The target is a hemerythrin-like metal-binding domain-containing protein from Desulfobacter, possibly just one domain of it. Its site combined a helical stretch near the C-terminus, where nonpolar and charged side chains mingled, with a neighboring loop.

Target sequence: MTNIIEWDKKYSVDVPELDECQKQLMDMFNTLIEMKTSKADAKDVANLITEINEFSKIFFSKEEKLLGSKGYPDLDIHSKAHRRFIKKALGLRREIAEDVDNLAIEDIVELQNWLITHFESTDIMFIPFLRLHRYVDECENKK

Starting minibinder, 63 residues: QKRKLSSVEADEFIVDALKQAMERGKISAEHAKRLYRALFPYVKGQELTEDELRALIDEMMRR

The two are predicted to dock like this:
Amino acid sequence: MTNIIEWDKKYSVDVPELDECQKQLMDMFNTLIEMKTSKADAKDVANLITEINEFSKIFFSKEEKLLGSKGYPDLDIHSKAHRRFIKKALGLRREIAEDVDNLAIEDIVELQNWLITHFESTDIMFIPFLRLHRYVDECENKK
Amino acid sequence: QKRKLSSVEADEFIVDALKQAMERGKISAEHAKRLYRALFPYVKGQELTEDELRALIDEMMRR
């Protein structure tokens, strides 16, 4: 297990639903790495990459809807980062469609590292913003 | 020596300051939201010490 990354509290954004999405996506990458290492069937690898793409869209949509509903200042920059991830993941799908051996484990690990960095450096920036908005909502519900 | 705040530390400092101002009745919830948006560029654009950030927050609240 050279590139297996387990979810840790340091990645948490204090939103349980989003934390669960982080965990699921990280587990999918771990499974993809294991499948590639064990030389799993090309169809199974391609299917998992497709699932990663579809789940990522759902996850990012949930996050962006939450941030957008509160008016997060950097939503556009954040969304652009998500679109870049999806584009990279589609690239992996295209490579394996030509030949399963075209997809190197290093390409999977590079995308995994991008994701982890995104969690650690970009997603944590919206935690204080969401905390303020929860506090404001509580105050508006009182007299 | 006074150290510069990280982006996360500055963001947390601003949020805590705005919450305290709301608790003390100095600003409304809508005012706090506007101040947060006005202060956000300093979270990512400038490395400020706590004292510098406090002074900026105090100045913006006076408007």
């Amino acid at each position: 297990m050279t590139n297996i990354i387990e979810w840790d509290k340091k990645y948490s954004v204090d939103v349980p639903e989003l934390d669960e999405c982080q965990k699921q996506l990280m587990d999918m990458f771990n499974t993809l790495i294991e499948m590639k290492t064990s030389k799993a069937d090309a169809k199974d690898v391609a299917n998992l990459i497709t699932e990663i793409n579809e789940f990522s869209k759902i996850f990012f949509s949930k996050e962006e809807k939450l941030l957008g509903s509160k008016g997060y200042p950097d939503l556009d920059i954040h969304s652009k980062a998500h679109r870049r991830f999806i584009k990279k993941a589609l690239g992996l799908r295209r490579e394996i469609a030509e030949d399963v051996d075209n997809l190197a484990i290093e390409d999977i690990v590079e995308l995994q590292n991008w994701l982890i960095t995104h969690f650690e450096s970009t997603d944590i920036m919206f935690i204080p913003f969401l905390r303020l908005h929860r506090y404001v909502d509580e105050c508006e519900n009182k007299k | 020596q006074k150290r510069k705040l990280s982006s996360v530390e500055a963001d947390e400092f601003i949020v805590d300051a705005l919450k305290q101002a709301m608790e003390r009745g100095k600003i409304s919830a809508e005012h706090a939201k506007r101040l947060y948006r006005a202060l956000f560029p300093y979270v990512k654009g400038q490395e400020l010490t706590e004292d510098e950030l406090r002074a900026l927050i105090d100045e913006m609240m006076r408007r």

The binder's first helix lay along the target from Ile124 to Cys139, while its second reached from Glu140 across to the loop at Gly71 to Asp74. All structures and binding effects here were computed, and none was measured. Each variant was compared with the baseline, the best design up to that point. Substitutions were always in the binder, and the residues they touched were the target's.

The first variant changed leucine 18 to alanine and glutamate 30 to glutamine. Leu18 had rested on Leu132, and Glu30 had sat near the like-charged Glu140. The pair underperformed in silico. Gln30 hydrogen-bonded to Glu140, but Ala18 only grazed Leu132, and binder Asp16 lost its salt bridge to Arg131. Those losses together may have outweighed the relief of repulsion.

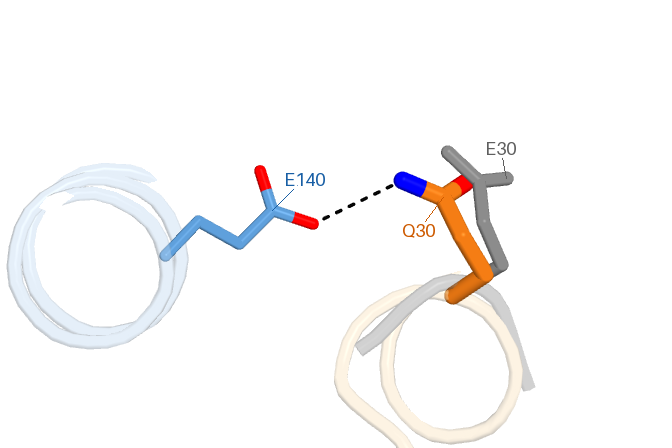
Glutamate 30 to glutamine beside target Glu140, with the old side chain gray, the new one orange and target residues blue. Throughout, dashed lines are the polar contacts of just the one model drawn; only those that persist from model to model count as bonds in the text.

Glutamate 12 to valine came with phenylalanine 40 to lysine. Glu12 had touched Pro128, and Phe40 had covered Tyr72, Pro73 and Asp74. Computed binding fell sharply. No reliable pose emerged, though a flexible, charged lysine was plausibly a poor replacement for a ring against the loop.

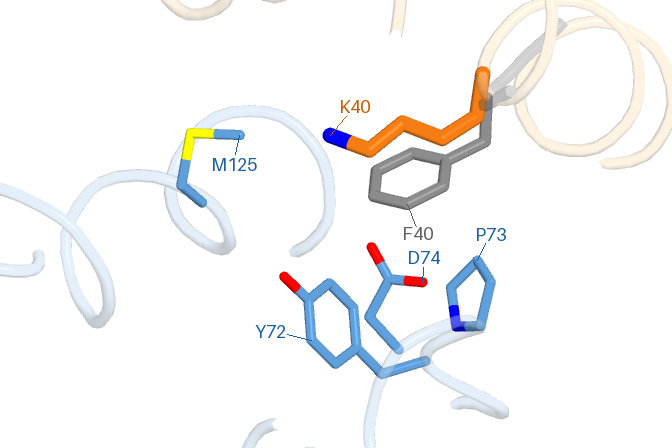
Phenylalanine 40 to lysine, with target Tyr72, Pro73, Asp74 and Met125.

Valine 15 to isoleucine, at a contact with Pro128 and Leu132, was paired with phenylalanine 40 to methionine at the loop. The calculation strongly disfavored them, and the binder could not be placed with confidence. Both side chains stayed nonpolar, so shape may have mattered at one or both positions.

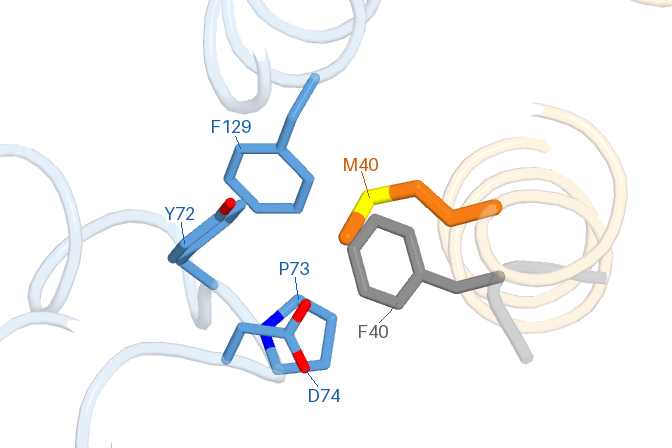
Phenylalanine 40 to methionine, with target Tyr72, Pro73, Asp74 and Phe129.

Next came lysine 19 to alanine and alanine 29 to glutamine. Lys19 had lain on Tyr135 near the like-charged Arg131, and Ala29 against Val136 and Glu140. These substitutions were expected to hurt. Ala19 still met Tyr135, while Gln29 kept Val136 but lost Glu140, perhaps because a longer side chain fitted less neatly.

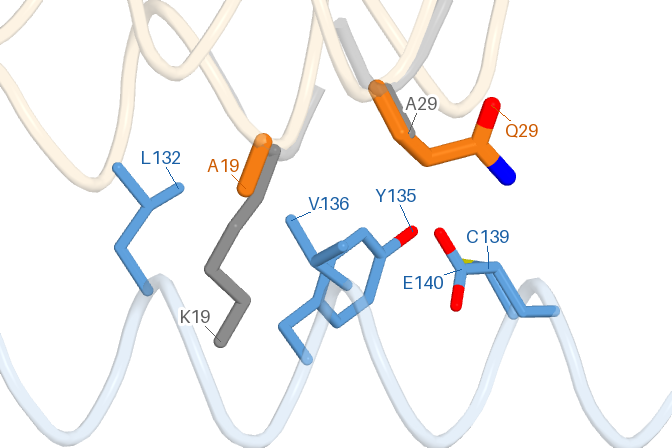
Alanine 29 to glutamine and lysine 19 to alanine, with target Leu132, Tyr135, Val136, Cys139 and Glu140.

Serine 7 to glutamine and methionine 22 to proline altered the first helix, where Ser7 had touched Met125 and Met22 had spanned Tyr135, Val136 and Cys139. The variant was predicted to destabilize the complex severely. Its pose was uncertain. Proline was the likelier cause, since it lacks the backbone NH that a helix needs.

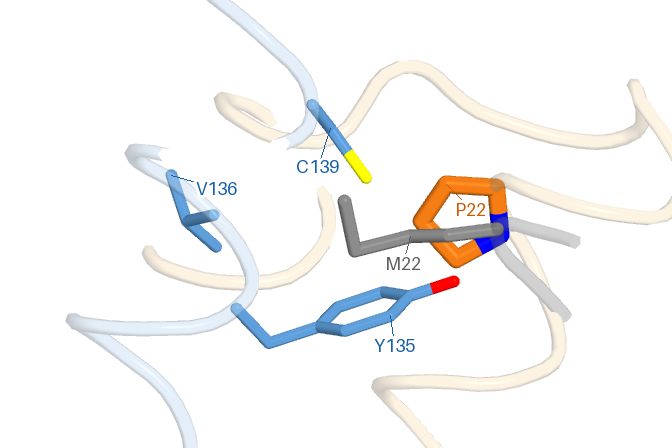
Methionine 22 to proline, overlaid on the earlier design's pose, with target Tyr135, Val136 and Cys139.

Alanine 29 to lysine, beside Val136 and Glu140, accompanied lysine 44 to methionine, at a salt bridge with Asp74. Computed binding went down. Lys29 kept its neighbors and paired with Glu140, but Met44 only brushed Asp74 and Met125. The new salt bridge apparently did not repay the lost one, or the added bulk at position 29.

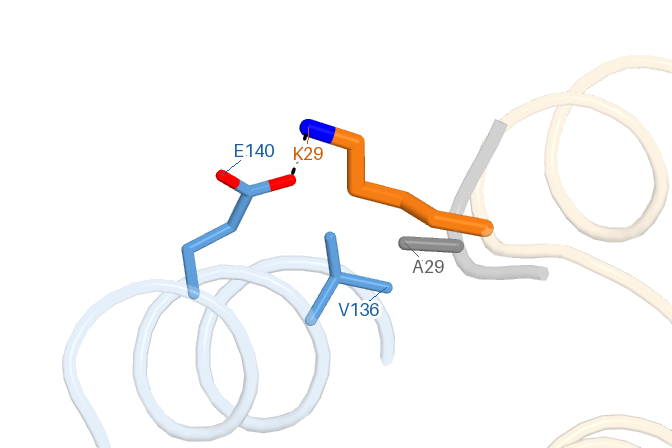
Alanine 29 to lysine, with target Val136 and Glu140.

Another variant changed glutamate 12 to asparagine, next to Pro128, and phenylalanine 40 to tyrosine, over Tyr72, Pro73 and Asp74. It outperformed the starting design in silico and became the baseline, carrying both substitutions forward. Asn12 stayed on Pro128 and hydrogen-bonded to Arg131. Tyr40 gave up Tyr72 but held Pro73 and Asp74, hydrogen-bonding to the latter. Adding polar bonds while keeping most of the packing probably helped, though neither substitution was tested alone.

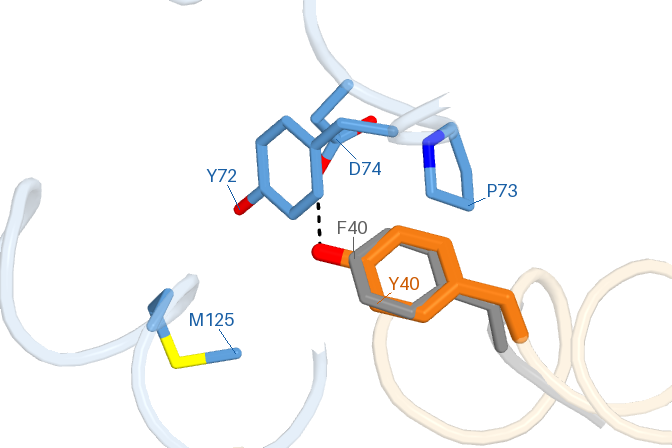
Phenylalanine 40 to tyrosine, with target Tyr72, Pro73, Asp74 and Met125.

Lysine 19 to glutamate reversed the charge near Arg131 and Tyr135, while tyrosine 40 to phenylalanine removed the hydroxyl bonded to Asp74. Computed binding was essentially unchanged, and the baseline stood. Glu19 formed a salt bridge with Arg131, and Phe40 kept its packing without the hydrogen bond. A gain and a loss may have cancelled, or both may have been small.

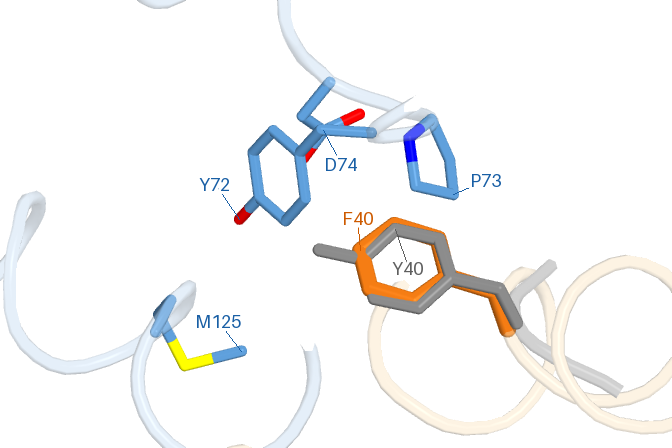
Tyrosine 40 to phenylalanine, with target Tyr72, Pro73, Asp74 and Met125.

Valine 8 to alanine, at the Ile124 contact, was combined with tyrosine 40 to histidine, at Pro73 and Asp74. This variant underperformed by a wide margin in silico. Ala8 left Ile124 and scarcely reached Met125. His40 still hydrogen-bonded to Asp74 but packed only against Pro73. The smaller side chains likely covered too little surface, which the hydrogen bond could not offset.

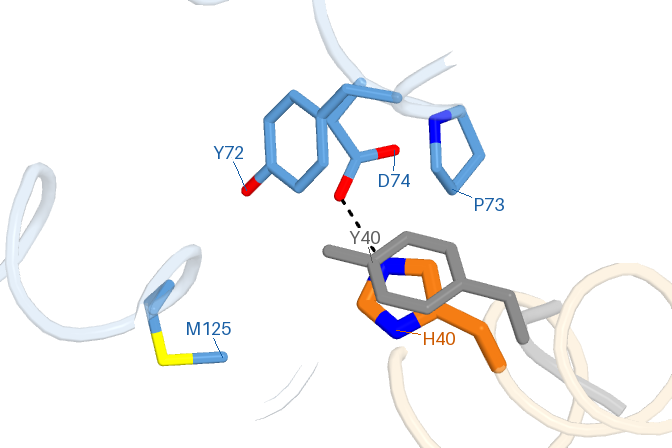
Tyrosine 40 to histidine, with target Tyr72, Pro73, Asp74 and Met125.

Valine 8 to threonine was tried with methionine 22 to proline. In the baseline, Val8 had met Ile124, and Met22 had rested on Tyr135 and Val136. The calculation heavily disfavored the pair and gave no dependable pose. A proline-disrupted helix was again the natural suspect, leaving the effect of threonine unknown.

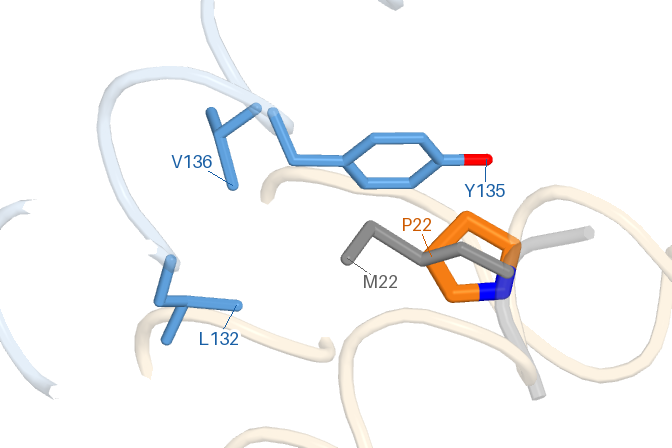
Methionine 22 to proline, overlaid on the earlier design's pose, with target Leu132, Tyr135 and Val136.

Leucine 18 to methionine and tyrosine 36 to phenylalanine both involved residues touching Leu132, with Tyr36 also reaching Pro73 and Phe129. They were expected neither to help nor to hurt, and were not kept. Met18 made only glancing contact, while Phe36 retained Phe129 and Leu132. Binder Asn12 gained a backbone hydrogen bond with Arg131. The hydroxyl at 36 and close packing at 18 both seemed dispensable here.

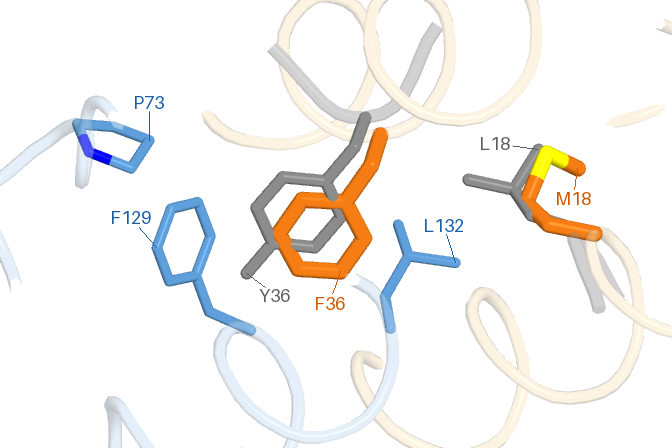
Tyrosine 36 to phenylalanine and leucine 18 to methionine, with target Pro73, Phe129 and Leu132.

Tyrosine 40 to glutamate, at Pro73 and Asp74, came with valine 43 to phenylalanine, where the valine had hardly reached Met125. Computed binding dropped steeply. With no trustworthy pose, the cause could only be inferred: glutamate replaced a ring with a negative charge near Asp74, and Phe43 may have added crowding.

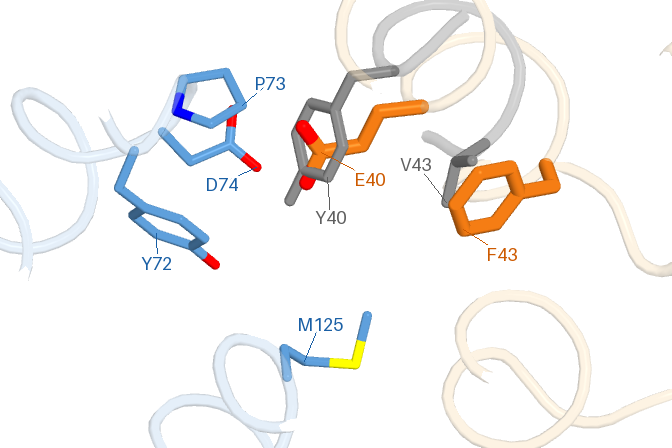
Tyrosine 40 to glutamate and valine 43 to phenylalanine, with target Tyr72, Pro73, Asp74 and Met125.

Valine 8 to histidine and lysine 19 to tyrosine put rings where the binder had touched Ile124 and Tyr135. The variant performed about as well as the baseline in silico and was not adopted. His8 shifted to Pro128, and Tyr19 lay on Tyr135 without repelling Arg131. Nearby contacts were both gained and lost, suggesting a roughly even exchange and no strict need for Ile124.

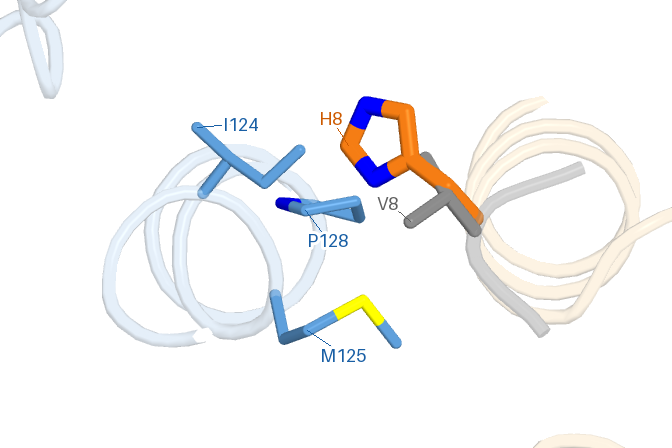
Valine 8 to histidine, with target Ile124, Met125 and Pro128.

Valine 15 to aspartate was joined by alanine 29 to isoleucine. Val15 had nestled among Pro128, Arg131 and Leu132, and Ala29 against Val136 and Glu140. The pair was predicted to destabilize the complex greatly. No convincing pose was found. Burying a carboxylate against proline and leucine was probably costly despite the nearby arginine, and isoleucine may have been too bulky.

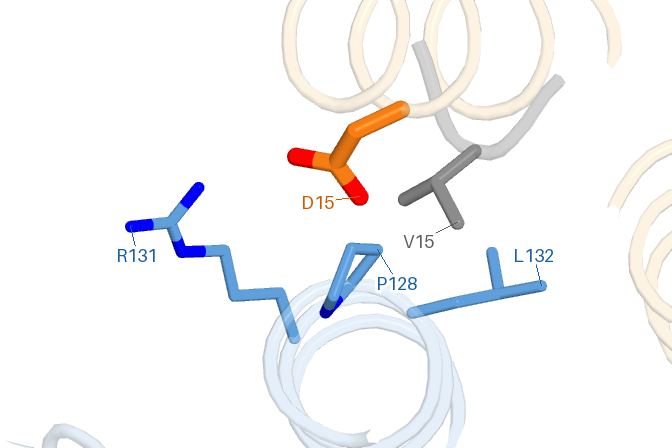
Valine 15 to aspartate, with target Pro128, Arg131 and Leu132.

Aspartate 11 to alanine, on Pro128, was paired with methionine 22 to tyrosine, on Tyr135 and Val136. The calculation favored this variant, and both substitutions entered the baseline. Ala11 kept the proline contact without a charge. Tyr22 extended across Tyr135, Val136, Cys139 and Glu140, hydrogen-bonding to the glutamate. Binder Lys33 also gained a salt bridge to Asp137, and binder Glu30 no longer sat close to Glu140. The broader coverage plausibly contributed, but the credit could not be divided.

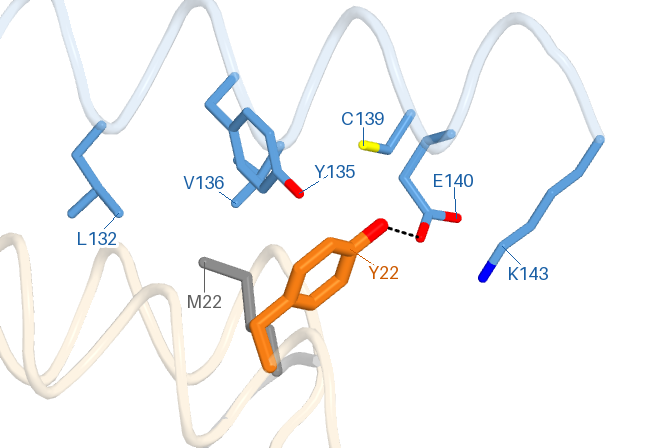
Methionine 22 to tyrosine, with target Leu132, Tyr135, Val136, Cys139, Glu140 and Lys143.

Alanine 29 to lysine, again at Val136 and Glu140, was combined with lysine 44 to arginine, at the Asp74 salt bridge. The substitutions were expected to hurt considerably. Arg44 preserved that bridge and Lys29 formed another with Asp137, but binder Tyr22 lost its hydrogen bond to Glu140. The long lysine may have disturbed the tyrosine, although the contacts did not fully explain so large a drop.

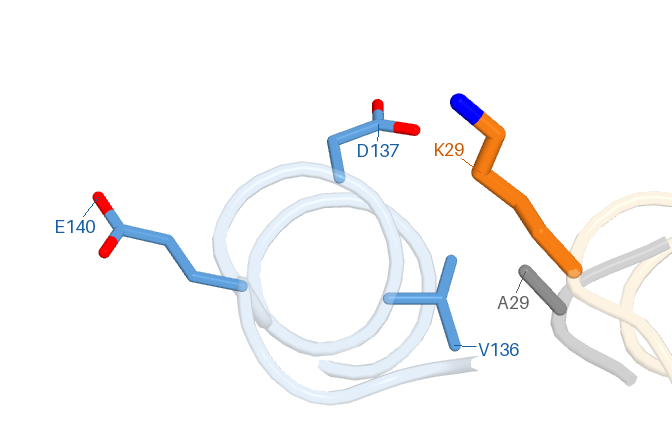
Alanine 29 to lysine, with target Val136, Asp137 and Glu140.

The best design overall carried Ala11, Asn12, Tyr22 and Tyr40. It far outperformed the start in silico, with a confidently modeled interface.

Final sequence: QKRKLSSVEAANFIVDALKQAYERGKISAEHAKRLYRALYPYVKGQELTEDELRALIDEMMRR

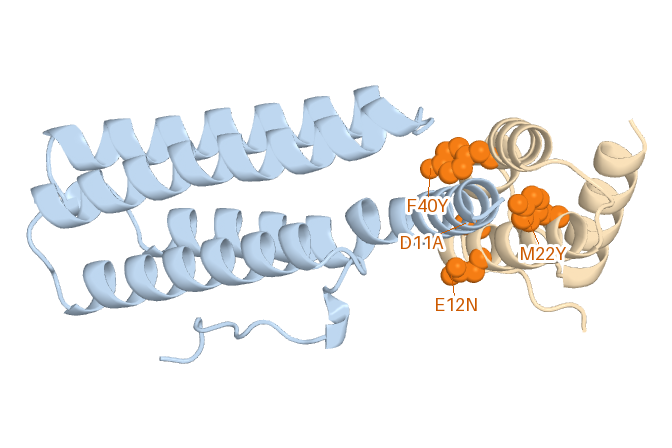
The final complex, with the target pale blue, the binder pale orange and side chains changed from the start as orange spheres.

The predictions favored a nonpolar center, with binder Val15 on target Pro128 and Leu132 and an aromatic residue at binder position 36 on Phe129 and Leu132. On either side, they favored tyrosines that both packed and hydrogen-bonded: binder Tyr40 at Pro73 and Asp74, and binder Tyr22 from Tyr135 to Glu140. The preferred design also had small Ala11 on Pro128, Asn12 and Asp16 engaging Arg131, and Lys33 and Lys44 pairing with Asp137 and Asp74. Binder position 19 appeared more forgiving, accepting glutamate or tyrosine.

The calculations disfavored variants with proline at binder position 22, a replacement for Val15, anything other than tyrosine or phenylalanine among the residues tried at 40, or a side chain larger than alanine at 29, even when it added a salt bridge. Because substitutions always came in pairs, these preferences were inferences from patterns across variants.